Designing a nanobody against a putative peptidase S24

The target is a putative bacterial peptidase S24, or possibly one domain of it: MRLILIDGDSMEPTLRSGDQVIVNVARRSPSPPGIFIVFDGLGLVAKQIEVIANSEPPRVHIISTNRRNPTYERTLDEINIIGHVIWYGRRL

The starting nanobody, numbered sequentially rather than by an antibody scheme, is: EVQLLESGGGLVQAGDSLRLSCAASGRTFSIYTIGWFRQAPGKEREFVAAIMWRSGRTYYADSVKGRFTISRDNAKNTVYLQMNSLKPEDTAIYYCAADLKGPGIVFLFAEDYDYWGQGTQVTVSS

Folding the sequences together gives this model.
Amino acid sequence: MRLILIDGDSMEPTLRSGDQVIVNVARRSPSPPGIFIVFDGLGLVAKQIEVIANSEPPRVHIISTNRRNPTYERTLDEINIIGHVIWYGRRL
Amino acid sequence: EVQLLESGGGLVQAGDSLRLSCAASGRTFSIYTIGWFRQAPGKEREFVAAIMWRSGRTYYADSVKGRFTISRDNAKNTVYLQMNSLKPEDTAIYYCAADLKGPGIVFLFAEDYDYWGQGTQVTVSS
């Protein structure tokens, strides 16, 4: 398990800047869909990941829950999933 | 590569202030986060504060909120930790660290940071 903070607004309203998240580093599969800490080719980010059915080579959607941020695609071998976000906490 | 050099540590009395500096050099445009950690004798390095290199957003451990301020000099590749109202329990070696991989996250564990300074001692006497 790993504890990190979220920085920025790309996962609003689901995650907000300063939220603490717990990451299960034993789960690195993008199926079922969920929020992950992932290396997307450029850096480590928190994103929602969904596998694109019937894709060859296997591809995923990399999704920001903030609608101002575009969804993009990567092949599965272009990314490295660090772990699955399983909990968040927010100080008021 | 990134090199980090801390300075500003010393011996002070409880209630005093100190300002630590972390001078960054090398591939500084690759830095996402500068964090301060501290290590008291017999303890693990613990998170103190972080600043996002580009946005300037700051984050603090609960134990230092309201007393410590992290800041960055935009004209220099230098991060500061202003430590006010120091307590004996703040006694530690203070390290700055750089993360070059997480543009939207702040690592709270020391082992996730890529580059480290050699540390500066802060001792707070009663």

Every structure and binding outcome here is predicted, and none is measured.

What does Leu108Val do in the nanobody's CDR3, where the leucine rests against the target's Leu3, Ile4 and Leu5? It is expected to reduce affinity. The variant has no reliable modelled pose, but valine may be too short to cover this hydrophobic stretch of strand.

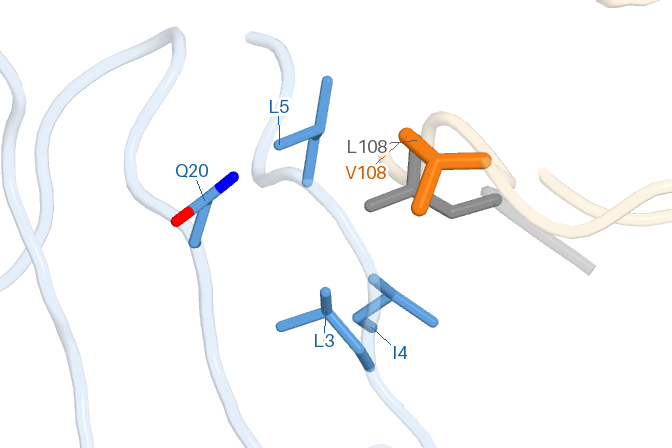
Leu108Val beside target Leu3, Ile4 and Leu5, with the old side chain gray, the new one orange and target residues blue. Throughout, dashed lines are the polar contacts of just the one model drawn; the description keeps to bonds found in a majority of the models.

How does Phe109Asp fare, replacing a CDR3 ring that lies against target Arg2 and Leu3? Predicted affinity hardly moves, so phenylalanine stays. The aspartate forms a salt bridge with Arg2, which may just offset the lost packing.

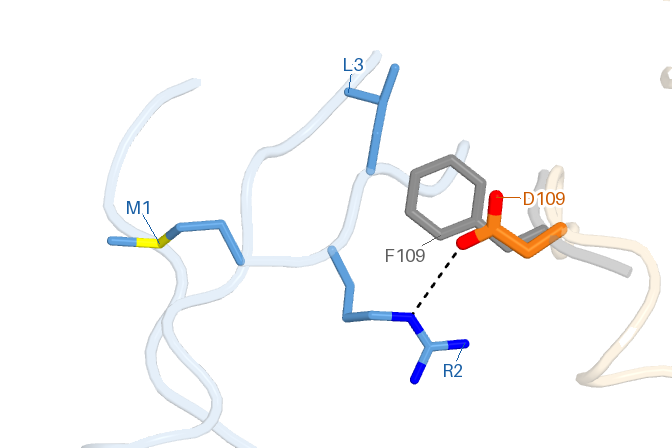
Phe109Asp with target Met1, Arg2 and Leu3.

In CDR2, what follows from Arg57Gly, given that the arginine forms a salt bridge with target Asp7? A large reduction in affinity is expected. No binding mode can be assigned with confidence. Glycine cannot pair with Asp7, and it may also loosen the loop.

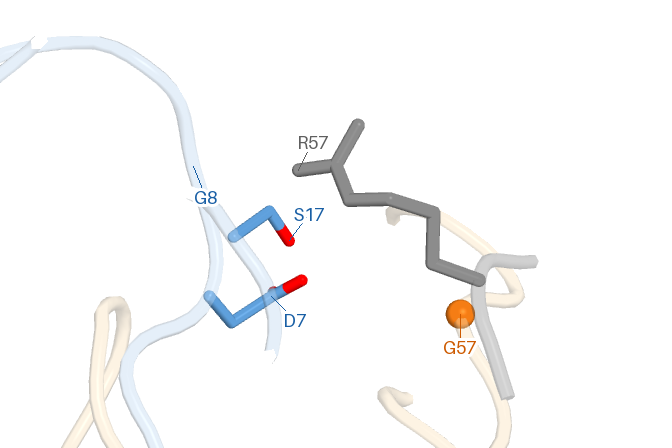
Arg57Gly with target Asp7, Gly8 and Ser17.

What about Gly102Ser, at a CDR3 position that only grazes target Leu44? This mutation is expected to enhance affinity, and it enters the working design. Serine also just brushes Leu44, while the binder's Phe109 loses touch with target Arg2. These contacts do not explain the gain, though serine may steady the loop.

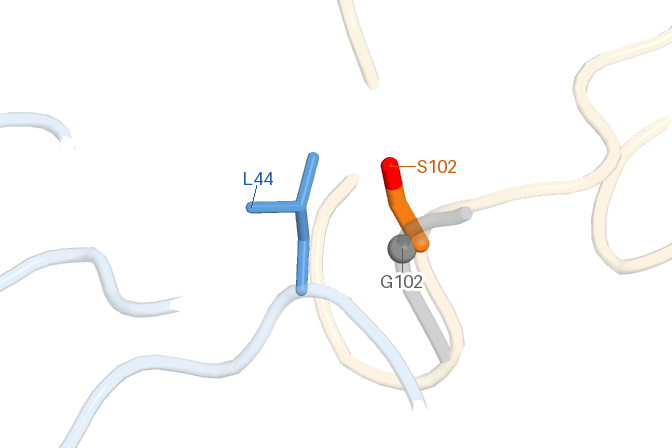
Gly102Ser with target Leu44.

Binder Ile105 nestles among target Ile4, Ile37, Leu44 and Val45, so what does Ile105Leu change? Affinity is expected to stay about level, and isoleucine is kept. Leucine retains those contacts except Val45. The binder's Phe109 regains target Arg2, but its Pro103 and Leu108 lose target Leu44 and Ile4, respectively. This hydrophobic patch seems to accept either shape.

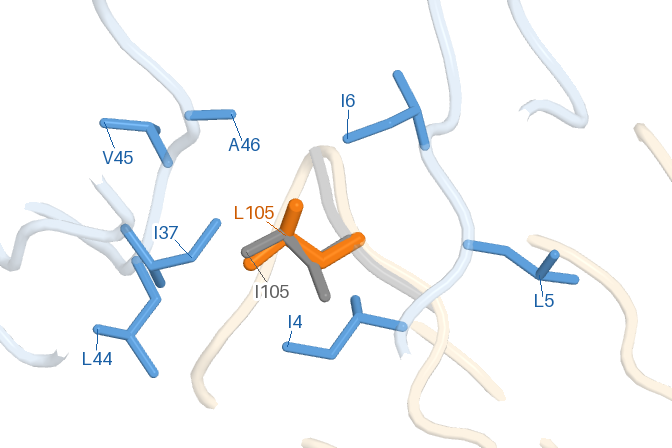
Ile105Leu with target Ile4, Ile37, Leu44 and Val45.

What happens when Leu108His replaces the leucine lying along target Leu3, Ile4 and Leu5? The variant is expected to reduce affinity sharply. Its placement is uncertain, but a polar ring is probably a poor match for this nonpolar surface.

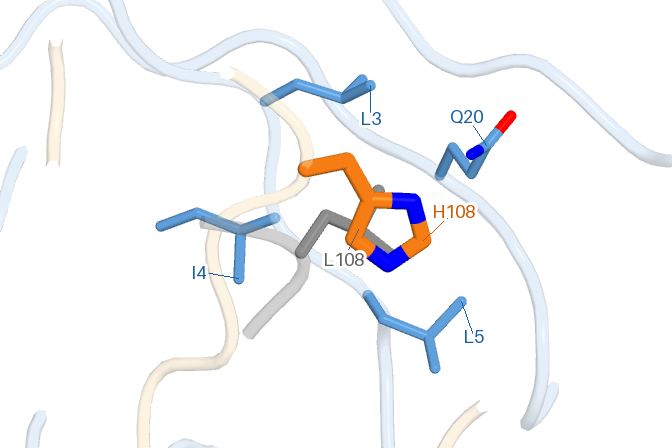
Leu108His with target Leu3, Ile4, Leu5 and Gln20.

And what of Leu108Phe, which offers the same target residues a hydrophobic ring in place of leucine? Here too, predicted affinity falls steeply, and no dependable pose emerges. Since valine, histidine and phenylalanine all lose ground, the site probably needs leucine's size and shape as well as its hydrophobicity.

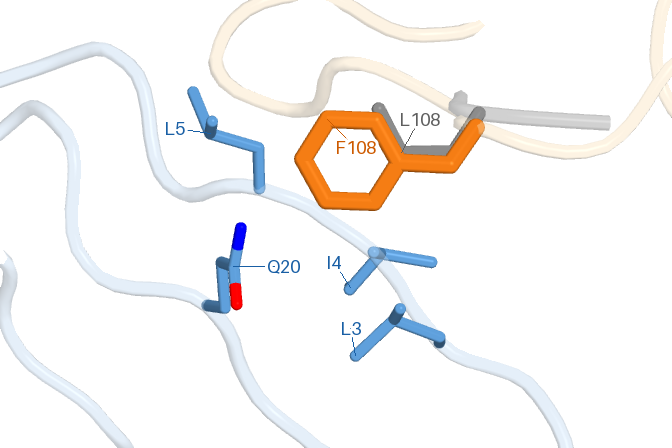
Leu108Phe with target Leu3, Ile4, Leu5 and Gln20.

How does Phe109Lys compare, now that the phenylalanine packs only against target Leu3? Reduced affinity is expected. Lysine finds no lasting partner, although binder Asp112 now packs against target Arg2. Aspartate at 109 could trade packing for a salt bridge, whereas lysine gains nothing and may be repelled by Arg2.

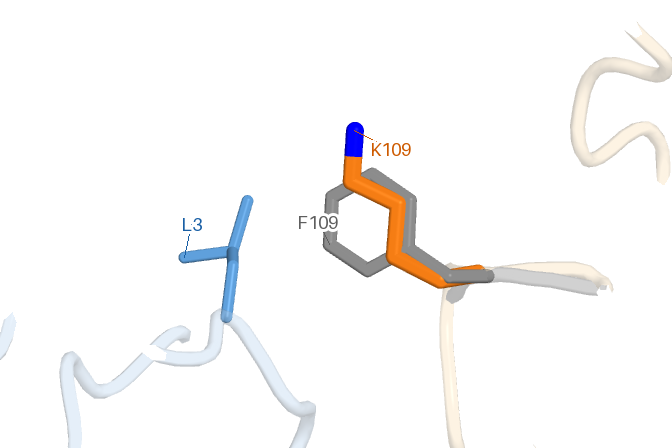
Phe109Lys with target Leu3.

What is the effect of Tyr59Met in CDR2, where tyrosine lies against target Leu5, Asp7 and Gly18 and hydrogen-bonds to Asp7? It is expected to reduce affinity greatly. The model cannot settle on a pose. Methionine lacks both the flat ring and the hydroxyl, and either loss could matter.

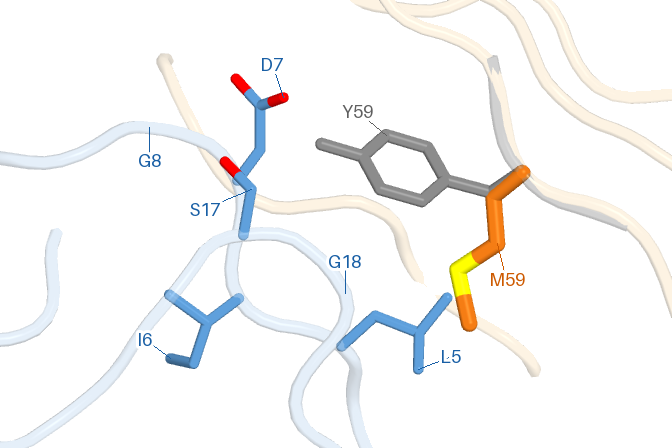
Tyr59Met, laid onto the earlier design's pose, with target Leu5, Asp7, Ser17 and Gly18.

Does Ser102Ala make a difference, when the serine makes only glancing contact with target Leu44? It does, with affinity expected to drop. Alanine packs against Leu44, but binder Pro103 stops doing so, and binder Lys65 moves away from the like-charged target Arg91. Serine outperforms both glycine and alanine, which hints at a role for its hydroxyl that the contacts do not reveal.

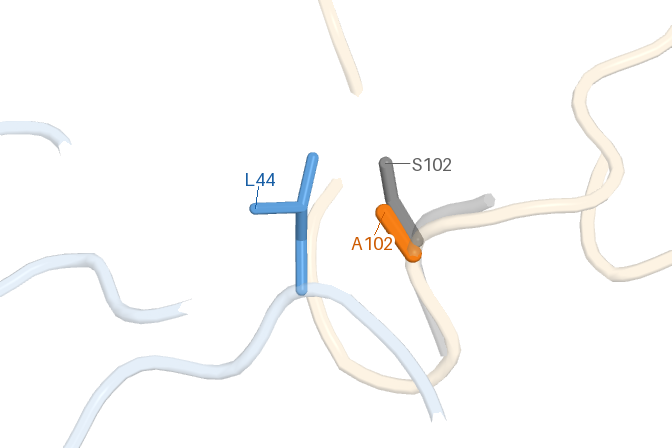
Ser102Ala with target Leu44.

What comes of Gly104Glu, at a CDR3 residue whose backbone hydrogen-bonds to that of target Asp7? Enhanced affinity is expected, and the working design takes up the mutation. Glutamate keeps the backbone bond, hydrogen-bonds to target Ser10, packs against Val45 and forms a salt bridge with Lys47. The gain probably comes from reaching partners that glycine left unused.

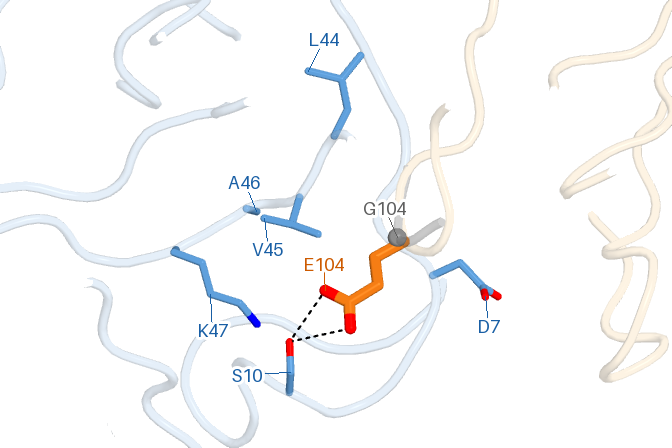
Gly104Glu with target Asp7, Ser10, Val45 and Lys47.

Binder Val106 packs against target Leu5 and pairs with its backbone, so how does Val106Ile turn out? The mutation is expected to reduce affinity. Isoleucine preserves both interactions and also touches target Asp7. Its extra bulk may crowd that charged residue, so an added contact need not be a benefit.

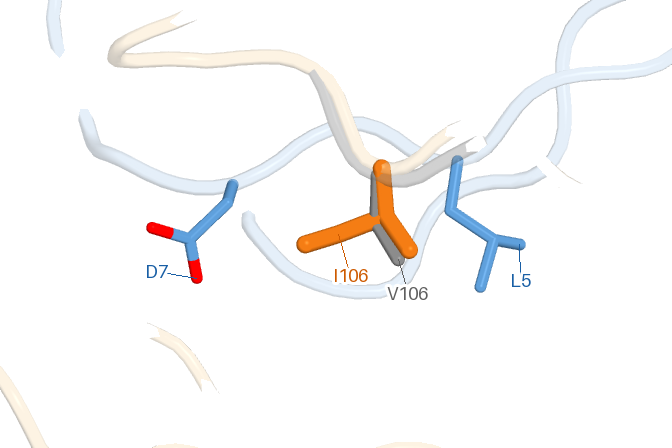
Val106Ile with target Leu5 and Asp7.

What does Pro103Lys do, replacing a CDR3 proline that rests on target Gly43? It is expected to enhance affinity greatly and joins the working design. Lysine forms a salt bridge with target Asp40, packs against Gly43 and Val45, and makes a backbone hydrogen bond with Leu44. Further hydrogen bonds appear from binder Tyr32 to the target's Leu42 backbone, from binder Tyr59 to target Ser17, and between the backbones of binder Glu104 and target Leu44. Both the charge and the backbone NH, which proline lacks, may contribute.

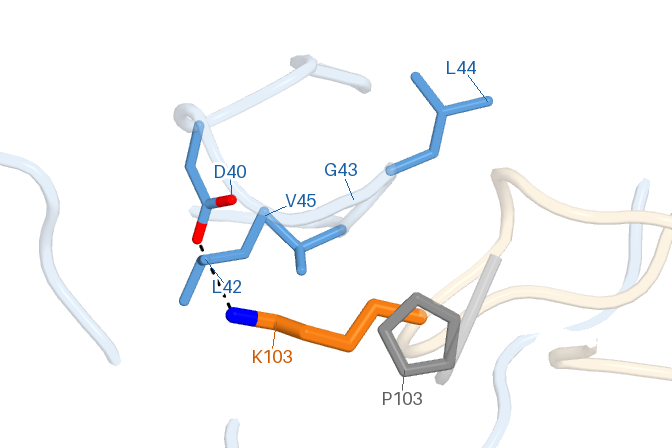
Pro103Lys with target Asp40, Gly43, Leu44 and Val45.

How does Tyr59Asn perform, with the tyrosine now covering target Leu5, Asp7 and Gly18 and hydrogen-bonding to Asp7 and Ser17? A severe loss of affinity is expected. Asparagine keeps only the Leu5 contact, while binder Arg57 gains packing against Asp7. Taken with methionine, this suggests that the site needs tyrosine's combination of ring, reach and hydroxyl.

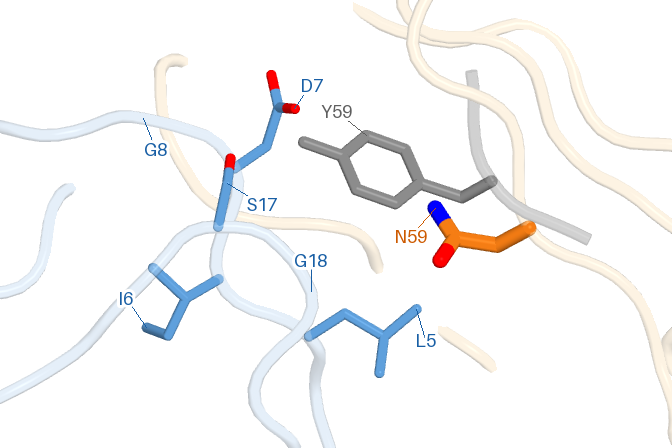
Tyr59Asn with target Leu5, Asp7, Ser17 and Gly18.

What results from Val106Trp, in place of the valine that meets target Leu5 through both side chain and backbone? Affinity is expected to fall heavily. Tryptophan keeps those interactions and adds packing and a hydrogen bond with target Asp7. However, binder Tyr59 loses its hold on target Asp7 and Ser17. As with isoleucine, the larger side chain seems to intrude near Asp7, this time at the tyrosine's expense.

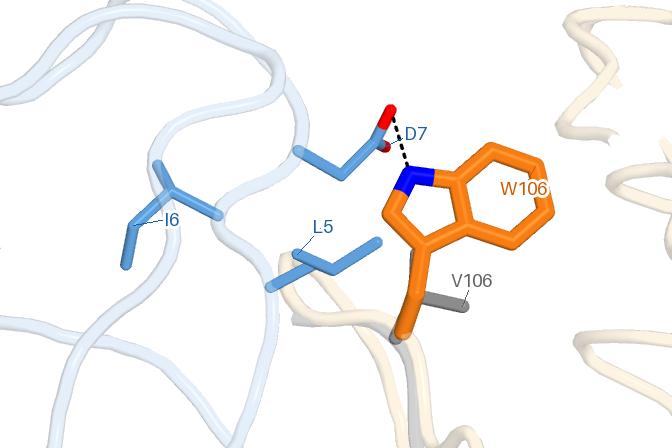
Val106Trp with target Leu5, Ile6 and Asp7.

What about Phe107Leu, where the CDR3 ring sits against target Ile4 and Leu44? Little change in affinity is expected, and phenylalanine remains. Leucine only skims Ile4. Binder Phe109 shifts from target Leu3 to Arg2, and binder Glu111 forms a salt bridge with Arg2, which may compensate for the lost packing.

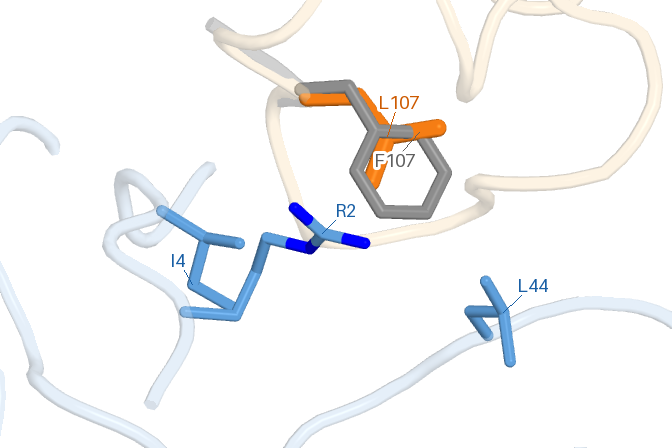
Phe107Leu with target Arg2, Ile4 and Leu44.

The best design overall carries Gly102Ser, Pro103Lys and Gly104Glu, and is expected to have much higher affinity than the starting nanobody. Its interface is predicted with confidence, and its sequence is: EVQLLESGGGLVQAGDSLRLSCAASGRTFSIYTIGWFRQAPGKEREFVAAIMWRSGRTYYADSVKGRFTISRDNAKNTVYLQMNSLKPEDTAIYYCAADLKSKEIVFLFAEDYDYWGQGTQVTVSS

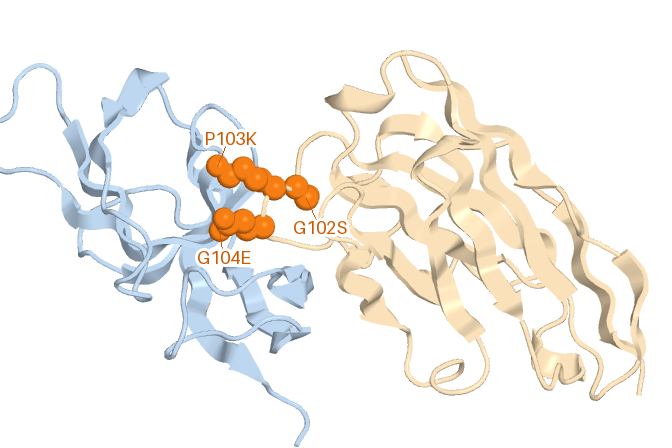
The final complex, with the target pale blue, the binder pale orange and side chains that differ from the start as orange spheres.

For this target, the predictions favor a CDR3 that forms backbone hydrogen bonds with target Leu5, Asp7 and Leu44 and covers the nearby hydrophobic strands. That means leucine at binder position 108, a compact valine at 106, and isoleucine or leucine at 105. Positions 107 and 109 are more forgiving, accepting leucine and aspartate, respectively, in place of phenylalanine.

Around this core, they favor complementary charges: binder Lys103 for target Asp40, binder Glu104 for target Lys47, and binder Arg57 for target Asp7. Binder Tyr59 supplies packing and hydrogen bonds around target Asp7 and Ser17, and serine is the best of the residues tried at 102. The changes to avoid are added bulk at 106, a shorter side chain or a ring at 108, a positive charge at 109, a return to proline at 103, and loss of Arg57 or Tyr59.